A binder at this site on a PIG-L family deacetylase from Chloroflexota faces mixed chemistry. Helices and loops set methionine and isoleucine beside glutamates and neutral polar groups, and covering the greasy side chains risks cutting the polar ones off from water. All structures and binding effects here are computed predictions, and none comes from a laboratory measurement.

The target: MAESALGKPDWSNVQRALVIMAHPDDPDFTCAGTVIQMARQGIEVTYMILTNGDKGNHNPEITRNQLIAMRKIEQRNAAQLCGVKQVLFMGEEDGFLRPTRSIRKRVTREIRRIRPELIICPHPDRYLVGEGYINHPDHRNAGLVALEAIFPAADNPMFYPDMADEGYLPHKISQLYVVGHEQPNVEIDITDDINQKIQAILCHTSQIANPEEAPQRWRERWGETQPDGSVRYFERFRVMRFDR

The starting nanobody, numbered sequentially along its chain: QVQLVESGGGSVQAGGSLRLSCAASGSTSSIYTMGWFRQAPGKEREGVAALFTFVDLTYYADSVKGRFTVSLDNAKNTVYLQMNSLKPEDTALYYCAAAKLVVADLNRPKQFSYWGQGTQVTVSA

Folding the sequences together gives this model.
């Protein structure tokens, strides 16, 4: 039998983490089990949601602005269940996120302000998933925005020198966690946290059509049957570590 | 802990009007949806009307659209149901409900965590 060499997380020097995602609900689907564990260990986790999620409307009686307001509340409720300290909304239009200089500057400012040792972000360079799925462009562009803000922008005082006058000094992160990567190297067993992750996802009531049926389908889709017949749940990341 | 107390029920002839009130007390700052449900004898509980506490959006069951209006007085933490053009089929026990979730569907009573004891509305022909 082939042995997986997937490593374990090392949070021994992590006090603050920042999760950068494209849309409301993205952190809950991709890394809520991990975030729950981080928060339980006293790590201060912040969510940064780049877009408004304003294309996720299934009810024609709800206007765009009403949906934006609803999705902010839903994300904050989900974040609270996971022990997240703060949720930042950057206000970009759903479906049209671009790695512009403007959004890079805003993300850089928050990285310098928060000073996280660890950032979680989407895969910046995945266009096609398997044989039947085109990855959402906002996911790719959220990954690009995150990477370009992490390096060189946040780390280099010559990027946005006006920030130094405001007290936002350069910052270098020590770890990067990439979600949705084809070659993960870290695996986190979230089996004990799966119920709480599902409750966080269910906070997104505007997005979950069948909240009484969906949890069973998610457990079936995500559960991994072990050799002993038990079912376990994992979140997997491509992790980069940087010398400081 | 949220407590909900309904009032304003009673008897009225068809075509008449009633106004129900629901006073909310306790830890109400995280209540995002408030609404009204009703249950007639021998029937299932059904959603009537709801609103959100953070945006000006209300929604109604098809059977009451144009006749009922739900509103909120944030200063008093009180939600109202103005019922006009009442019909005998509106006869029911009316419940106030509240949720710490954003609930945009009257068919999801399980998403409402707090309930009042109900107030009777009787509409005679």
């Amino acid at each position: 039998m082939a042995e997986s060499a997937l490593g374990k997380p090392d949070w021994s020097n992590v006090q603050r983490a920042l999760v950068i995602m494209a849309h409301p609900d993205d952190p809950d689907f991709t890394c809520a089990g991990t975030v729950i564990q981080m928060a339980r260990q006293g790590i201060e986790v912040t969510y940064m949601i780049l877009t408004n999620g304003d294309k996720g409307n299934h009810n024609p009686e709800i206007t765009r602005n009403q949906l934006i307001a609803m999705r902010k509340i839903e994300q904050r409720n989900a974040a609270q269940l996971c022990g997240v300290k703060q949720v930042l909304f950057m206000g970009e239009e759903d479906g049209f996120l671009r790695p512009t200089r403007s959004i890079r500057k805003r993300v850089t400012r928050e990285i310098r302000r928060i000073r996280p040792e660890l950032i979680i972000c989407p895969h910046p360079d995945r266009y096609l998933v398997g044989e039947g799925y085109i990855n959402h462009p906002d996911h790719r562009n959220a990954g690009l925005v995150a990477l370009e803000a992490i390096f060189p922008a946040a780390d280099n005082p010559m990027f946005y020198p006006d920030m130094a006058d405001e007290g936002y000094l350069p910052h270098k992160i020590s770890q990067l966690y990439v979600v949705g990567h084809e070659q993960p190297n870290v695996e986190i067993d979230i089996t004990d946290d799966i119920n709480q992750k599902i409750q966080a996802i269910l906070c997104h009531t505007s997005q979950i059509a069948n909240p009484e049926e969906a949890p069973q389908r998610w457990r079936e889709r995500w559960g991994e049957t072990q050799p002993d017949g038990s079912v376990r749940y994992f979140e997997r990341f491509r992790v980069m570590r940087f010398d400081r | 802990q949220v407590q909900l107390v309904e009032s304003g029920g009673g008897s009225v002839q068809a075509g008449g009007s009633l106004r129900l009130s629901c006073a909310a007390s306790g830890s109400t700052s995280s209540i995002y949806t408030m609404g009204w449900f009703r249950q007639a004898p021998g029937k299932e509980r059904e959603g009537v009307a709801a609103l959100f506490t953070f945006v000006d959006l209300t929604y109604y069951a098809d059977s009451v659209k144009g006749r009922f209006t739900v509103s909120l007085d944030n200063a008093k933490n009180t939600v109202y149901l103005q019922m006009n053009s009442l019909k005998p089929e509106d006869t029911a026990l009316y419940y106030c409900a509240a949720a710490k979730l954003v609930v945009a569907d009257l068919n999801r009573p399980k998403q409402f965590s707090y309930w009042g004891q109900g107030t009777q509305v009787t509409v005679s022909a």

The model cannot place this starting binder on the target with confidence. Each round makes one or more swaps in the incumbent, the best design so far, and compares the result with it.

Round 1 tries F52Y in the binder's CDR2, where Phe52 has no reliable contacts to describe. Our model suggests that the swap hinders recognition of the target. The tyrosine variant is also unplaced, so no contact explains the loss, and the starting design stays.

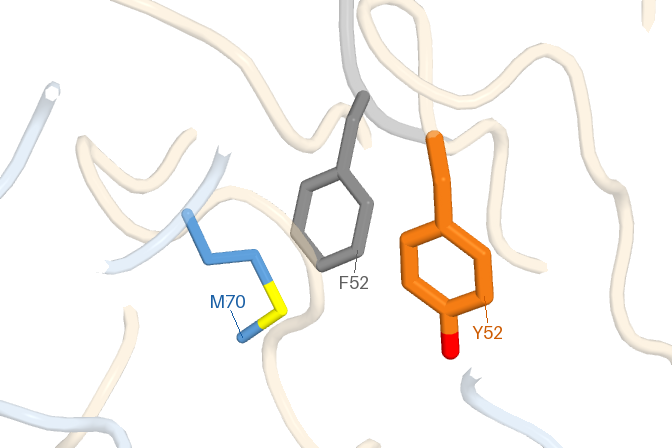
F52Y beside target Met70, with the old side chain gray, the new one orange and the target blue. These views use one predicted model apiece and draw its polar contacts as dashes; the text goes by what most predictions agree on, which may be fewer bonds.

Round 2 makes A104Q in CDR3, where Ala104 likewise has no known partners. After this swap, the binder is predicted to bind tighter, and it becomes the incumbent. A credible pose now emerges, with Gln104 grazing target Asn59, Ile62 and Ser206. The longer, polar side chain may help seat the loop, though such light contact hardly explains the gain.

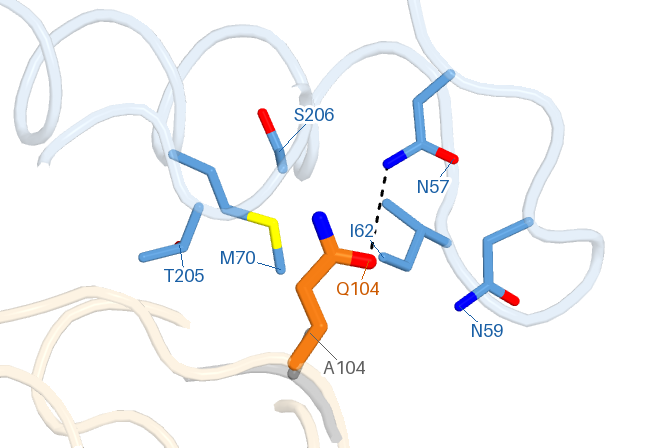
A104Q among target Asn57, Asn59, Ile62, Met70, Thr205 and Ser206.

Round 3 combines Y32F+V102A. The binder's Tyr32, in CDR1, rests on target Ile73, while its Val102, in CDR3, touches target Met70, Ile73 and Glu74 and makes a backbone hydrogen bond to Thr205. Predicted affinity falls steeply. The pose becomes uncertain, and either the missing hydroxyl or the smaller side chain at 102 could be responsible.

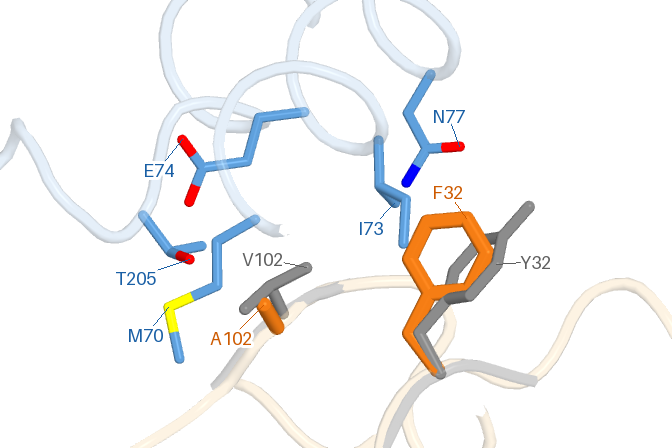
Y32F+V102A laid onto the earlier pose, with target Met70, Ile73, Glu74, Asn77 and Thr205.

Round 4 tests F54M, replacing a CDR2 ring that lies across target Ala69, Met70 and Ile73. With this swap, the modelled binder holds the target far less firmly. It has no dependable placement. Methionine is also hydrophobic, so this patch of helix probably needs the ring's broad, rigid face as well as its greasiness.

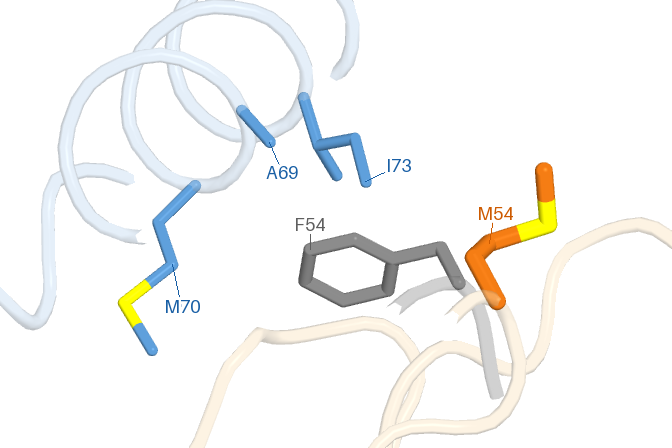
F54M laid onto the earlier pose, with target Ala69, Met70 and Ile73.

Round 5 makes F52H, where the binder's Phe52 now leans against target Met70. Our model suggests that this severely hinders recognition. The pose is no longer trustworthy, perhaps because the smaller, more polar imidazole is a poor partner for methionine.

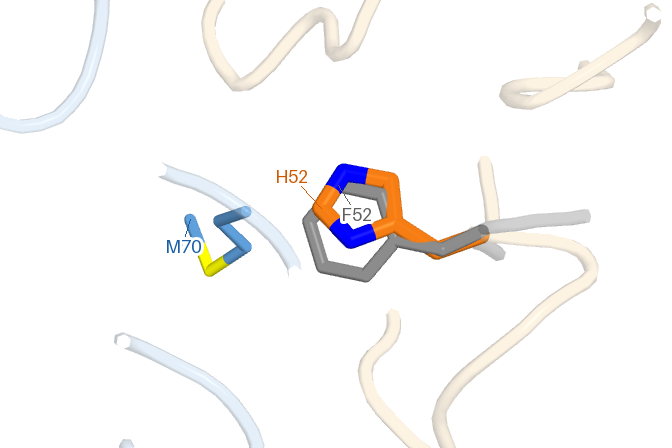
F52H next to target Met70.

Round 6 pairs F52D+L57Y in CDR2, changing the residues that touch target Met70 and Gln66, respectively. After these swaps, the binder is expected to bind much more loosely. The model cannot settle on a pose. A carboxylate beside methionine is a plausible culprit, but this pair alone cannot separate the two effects.

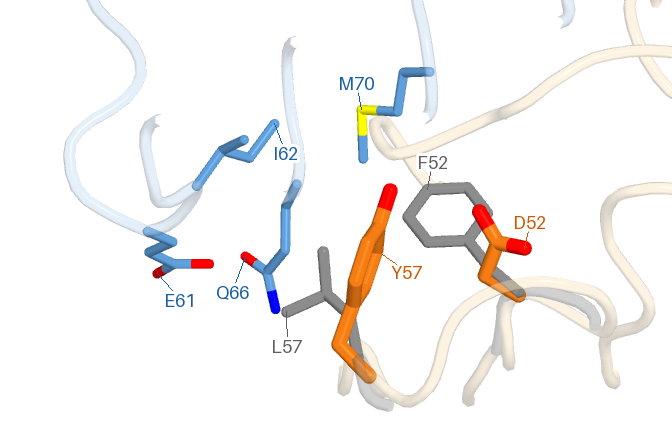
F52D+L57Y laid onto the earlier pose, with target Glu61, Ile62, Gln66 and Met70.

Round 7 takes F52D alone, again replacing the ring against target Met70. The binder's computed affinity drops sharply. Its placement is lost too, so aspartate is enough to do the damage, presumably by trading nonpolar contact for a charge that is costly to bury. The effect of tyrosine at 57 remains unknown.

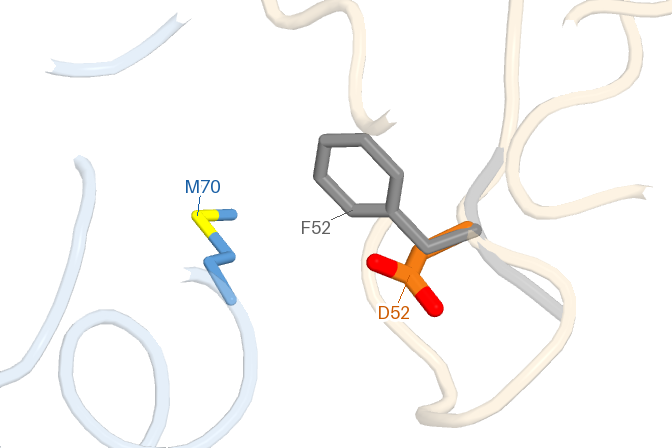
F52D laid onto the earlier pose, with target Met70.

Round 8 introduces Y32D at the binder's CDR1 contact with target Ile73. With it, the binder is expected to hold the target much less firmly. No reliable pose remains. A short, charged side chain probably cannot cover isoleucine as a ring does.

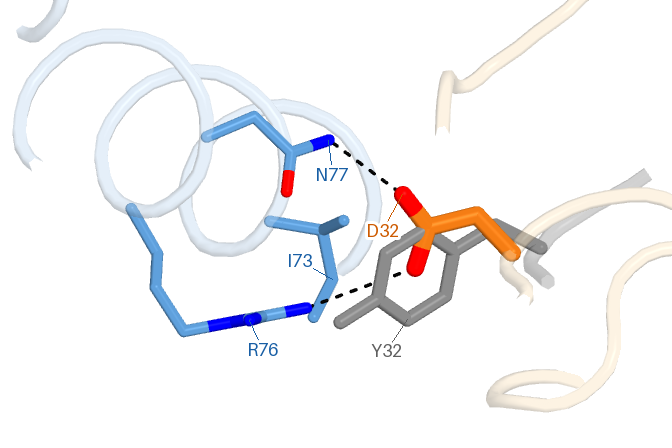
Y32D near target Ile73, Arg76 and Asn77.

Round 9 tries Y32I, replacing the same ring on target Ile73. Our model suggests that it hinders recognition, though less than aspartate does. The placement is again doubtful. Hydrophobic character seems to count for something, but a branched side chain may lack tyrosine's reach and flat face.

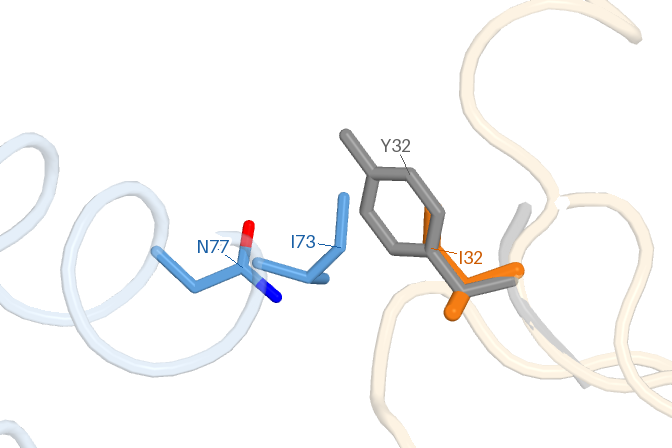
Y32I near target Ile73 and Asn77.

Round 10 joins L57T+K100S. The binder's Leu57 touches target Gln66, and its Lys100, in CDR3, hydrogen-bonds through the backbone to target Asn77. After both swaps, predicted binding is far looser. The pose is unresolved, and neither swap can be singled out. Serine retains the backbone groups, so any harm at 100 may come from the lost side chain or a shifted loop.

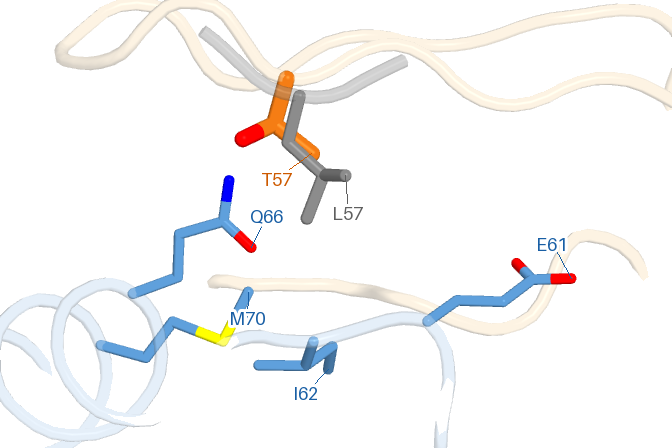
L57T, from the paired variant laid onto the earlier pose, with target Glu61, Ile62, Gln66 and Met70.

Round 11 makes Y32D+L101S, changing the binder's ring on target Ile73 and its CDR3 leucine against target Cys203 and Thr205. Modelled affinity falls a long way. The binder cannot be placed reliably, but Y32D does that alone, so we learn little about Leu101.

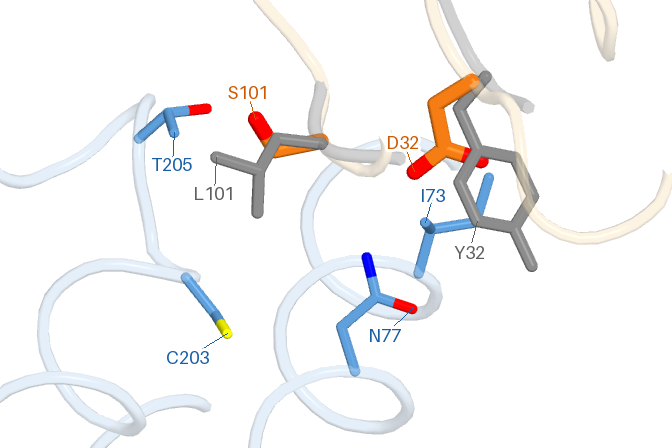
Y32D+L101S laid onto the earlier pose, with target Ile73, Asn77, Cys203 and Thr205.

Round 12 tests L57F at the CDR2 leucine that meets target Gln66. With this swap, the binder is predicted to hold the target more firmly, and the variant takes over as incumbent. Phe57 touches Gln66 and also reaches the target loop at Glu61 and Ile62. Elsewhere, the binder's Gln104 gains a hydrogen bond to target Asn59, while its Val102 loses touch with target Glu74. The ring probably helps by spanning helix and loop.

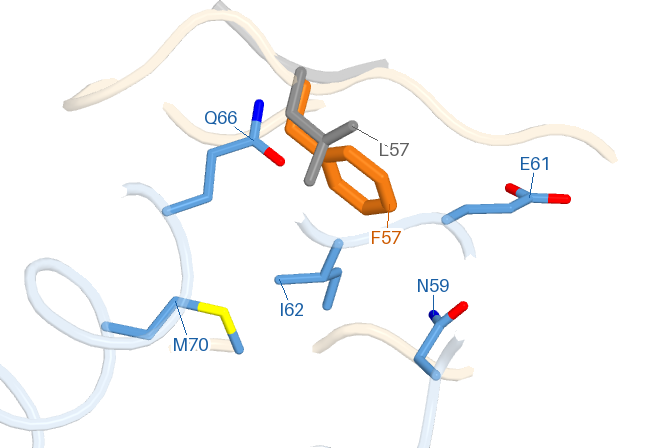
L57F with target Asn59, Glu61, Ile62, Gln66 and Met70.

Round 13 makes Y32R, once more at the ring resting on target Ile73. Our model suggests that it greatly hinders recognition. The pose becomes uncertain. Arginine has ample length, yet both charges fare badly here, which points to a preference for a neutral ring.

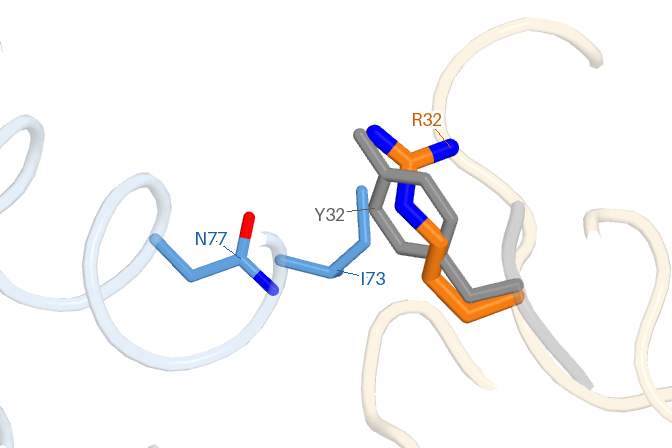
Y32R near target Ile73 and Asn77.

Round 14 tries V103F in CDR3, where the valine only brushes target Thr205. After this swap, the binder is predicted to bind much more loosely. Phe103 does press against Thr205, but the binder's Leu101 gives up that residue while gaining target Asn77, and its Arg108 loses a hydrogen bond to the backbone of target Ala209. The bulky ring seems to win its own contact by disturbing its neighbours.

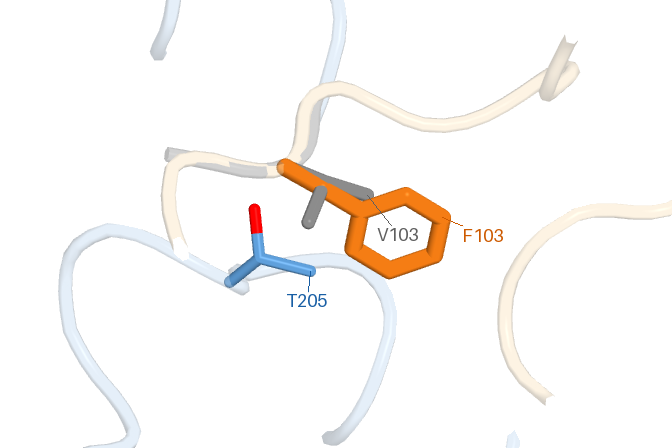
V103F beside target Thr205.

Round 15 introduces K110Y at a CDR3 lysine that skims target Glu212. Predicted affinity rises, making this the incumbent. Tyr110 lies against Glu212 and hydrogen-bonds to it. The binder's Arg108 gains close contact and a salt bridge with that glutamate, and its Gln104 now touches target Met70. Lysine looks like the natural partner for an acid, but tyrosine may organize this edge better, leaving arginine to supply the charge.

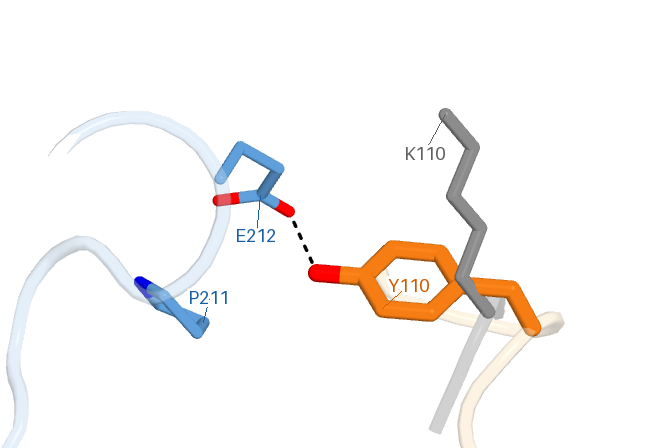
K110Y with target Pro211 and Glu212.

Round 16 combines F52Y+V102T. The binder's Phe52 touches target Met70, and its Val102 sits on target Met70 and Ile73 with a backbone hydrogen bond to Thr205. With both swaps, the modelled binder holds the target more firmly, and the pair is kept. Tyr52 stays on Met70. Thr102 keeps valine's contacts, touches target Glu74, and adds hydrogen bonds to Glu74 and Thr205. The binder's Gln104 leaves target Ile62 and Met70 for Thr205 and Ser206, hydrogen-bonding to Thr205.

Threonine has nearly valine's shape plus a hydroxyl, which plausibly suits this border between greasy and polar residues. Still, neither swap is tested alone on this incumbent, and F52Y's loss in round 1 comes from a different, unplaced design, so the credit stays with the pair.

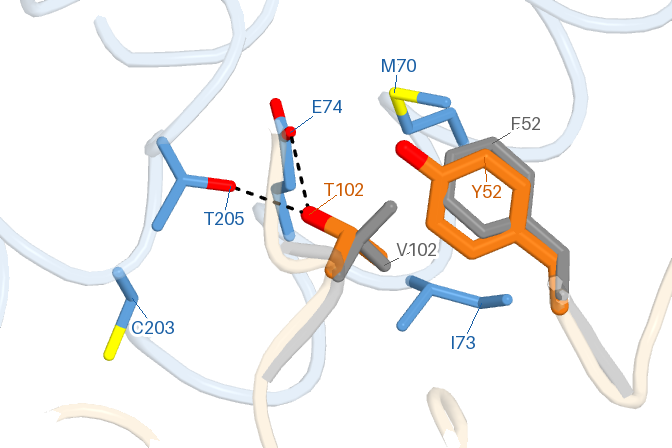
F52Y+V102T with target Met70, Ile73, Glu74, Cys203 and Thr205.

The best design overall carries F52Y+L57F+V102T+A104Q+K110Y. It is predicted to bind far better than the start, through an interface modelled with confidence.

Its sequence: QVQLVESGGGSVQAGGSLRLSCAASGSTSSIYTMGWFRQAPGKEREGVAALYTFVDFTYYADSVKGRFTVSLDNAKNTVYLQMNSLKPEDTALYYCAAAKLTVQDLNRPYQFSYWGQGTQVTVSA

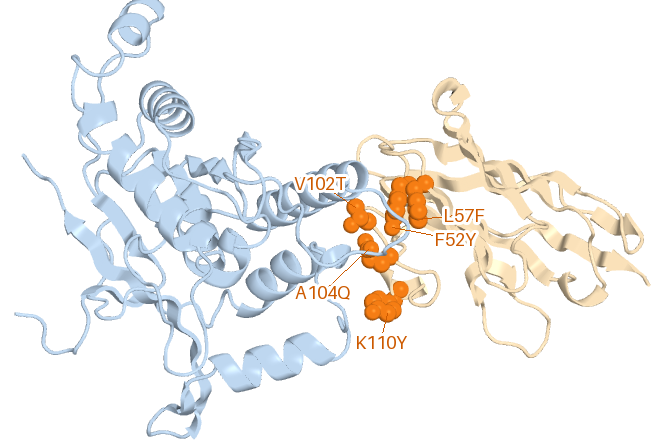
The final complex, with the target pale blue, the binder pale orange and the changed side chains as orange spheres.

The predictions favor aromatic cover for the target's Ala69, Met70 and Ile73, supplied by the binder's Tyr32, Phe54 and a phenylalanine or tyrosine at 52. They favor another ring at 57, which in the final design meets target Glu61 and Ile62, while binder Val55 and the Asp56 backbone attend to target Gln66.

Along CDR3, they favor side chains that combine close contact with hydrogen bonding: Thr102 at target Glu74 and Thr205, Gln104 at Thr205 and Ser206, and Arg108 and Tyr110 around Glu212. The binder's Leu101 against target Cys203 and Thr205, and its Lys100 backbone bond to target Asn77, complete the interface, though neither position is tested alone. The predictions argue against charge or isoleucine at binder position 32, histidine or aspartate at 52, methionine at 54 and a bulky ring at 103.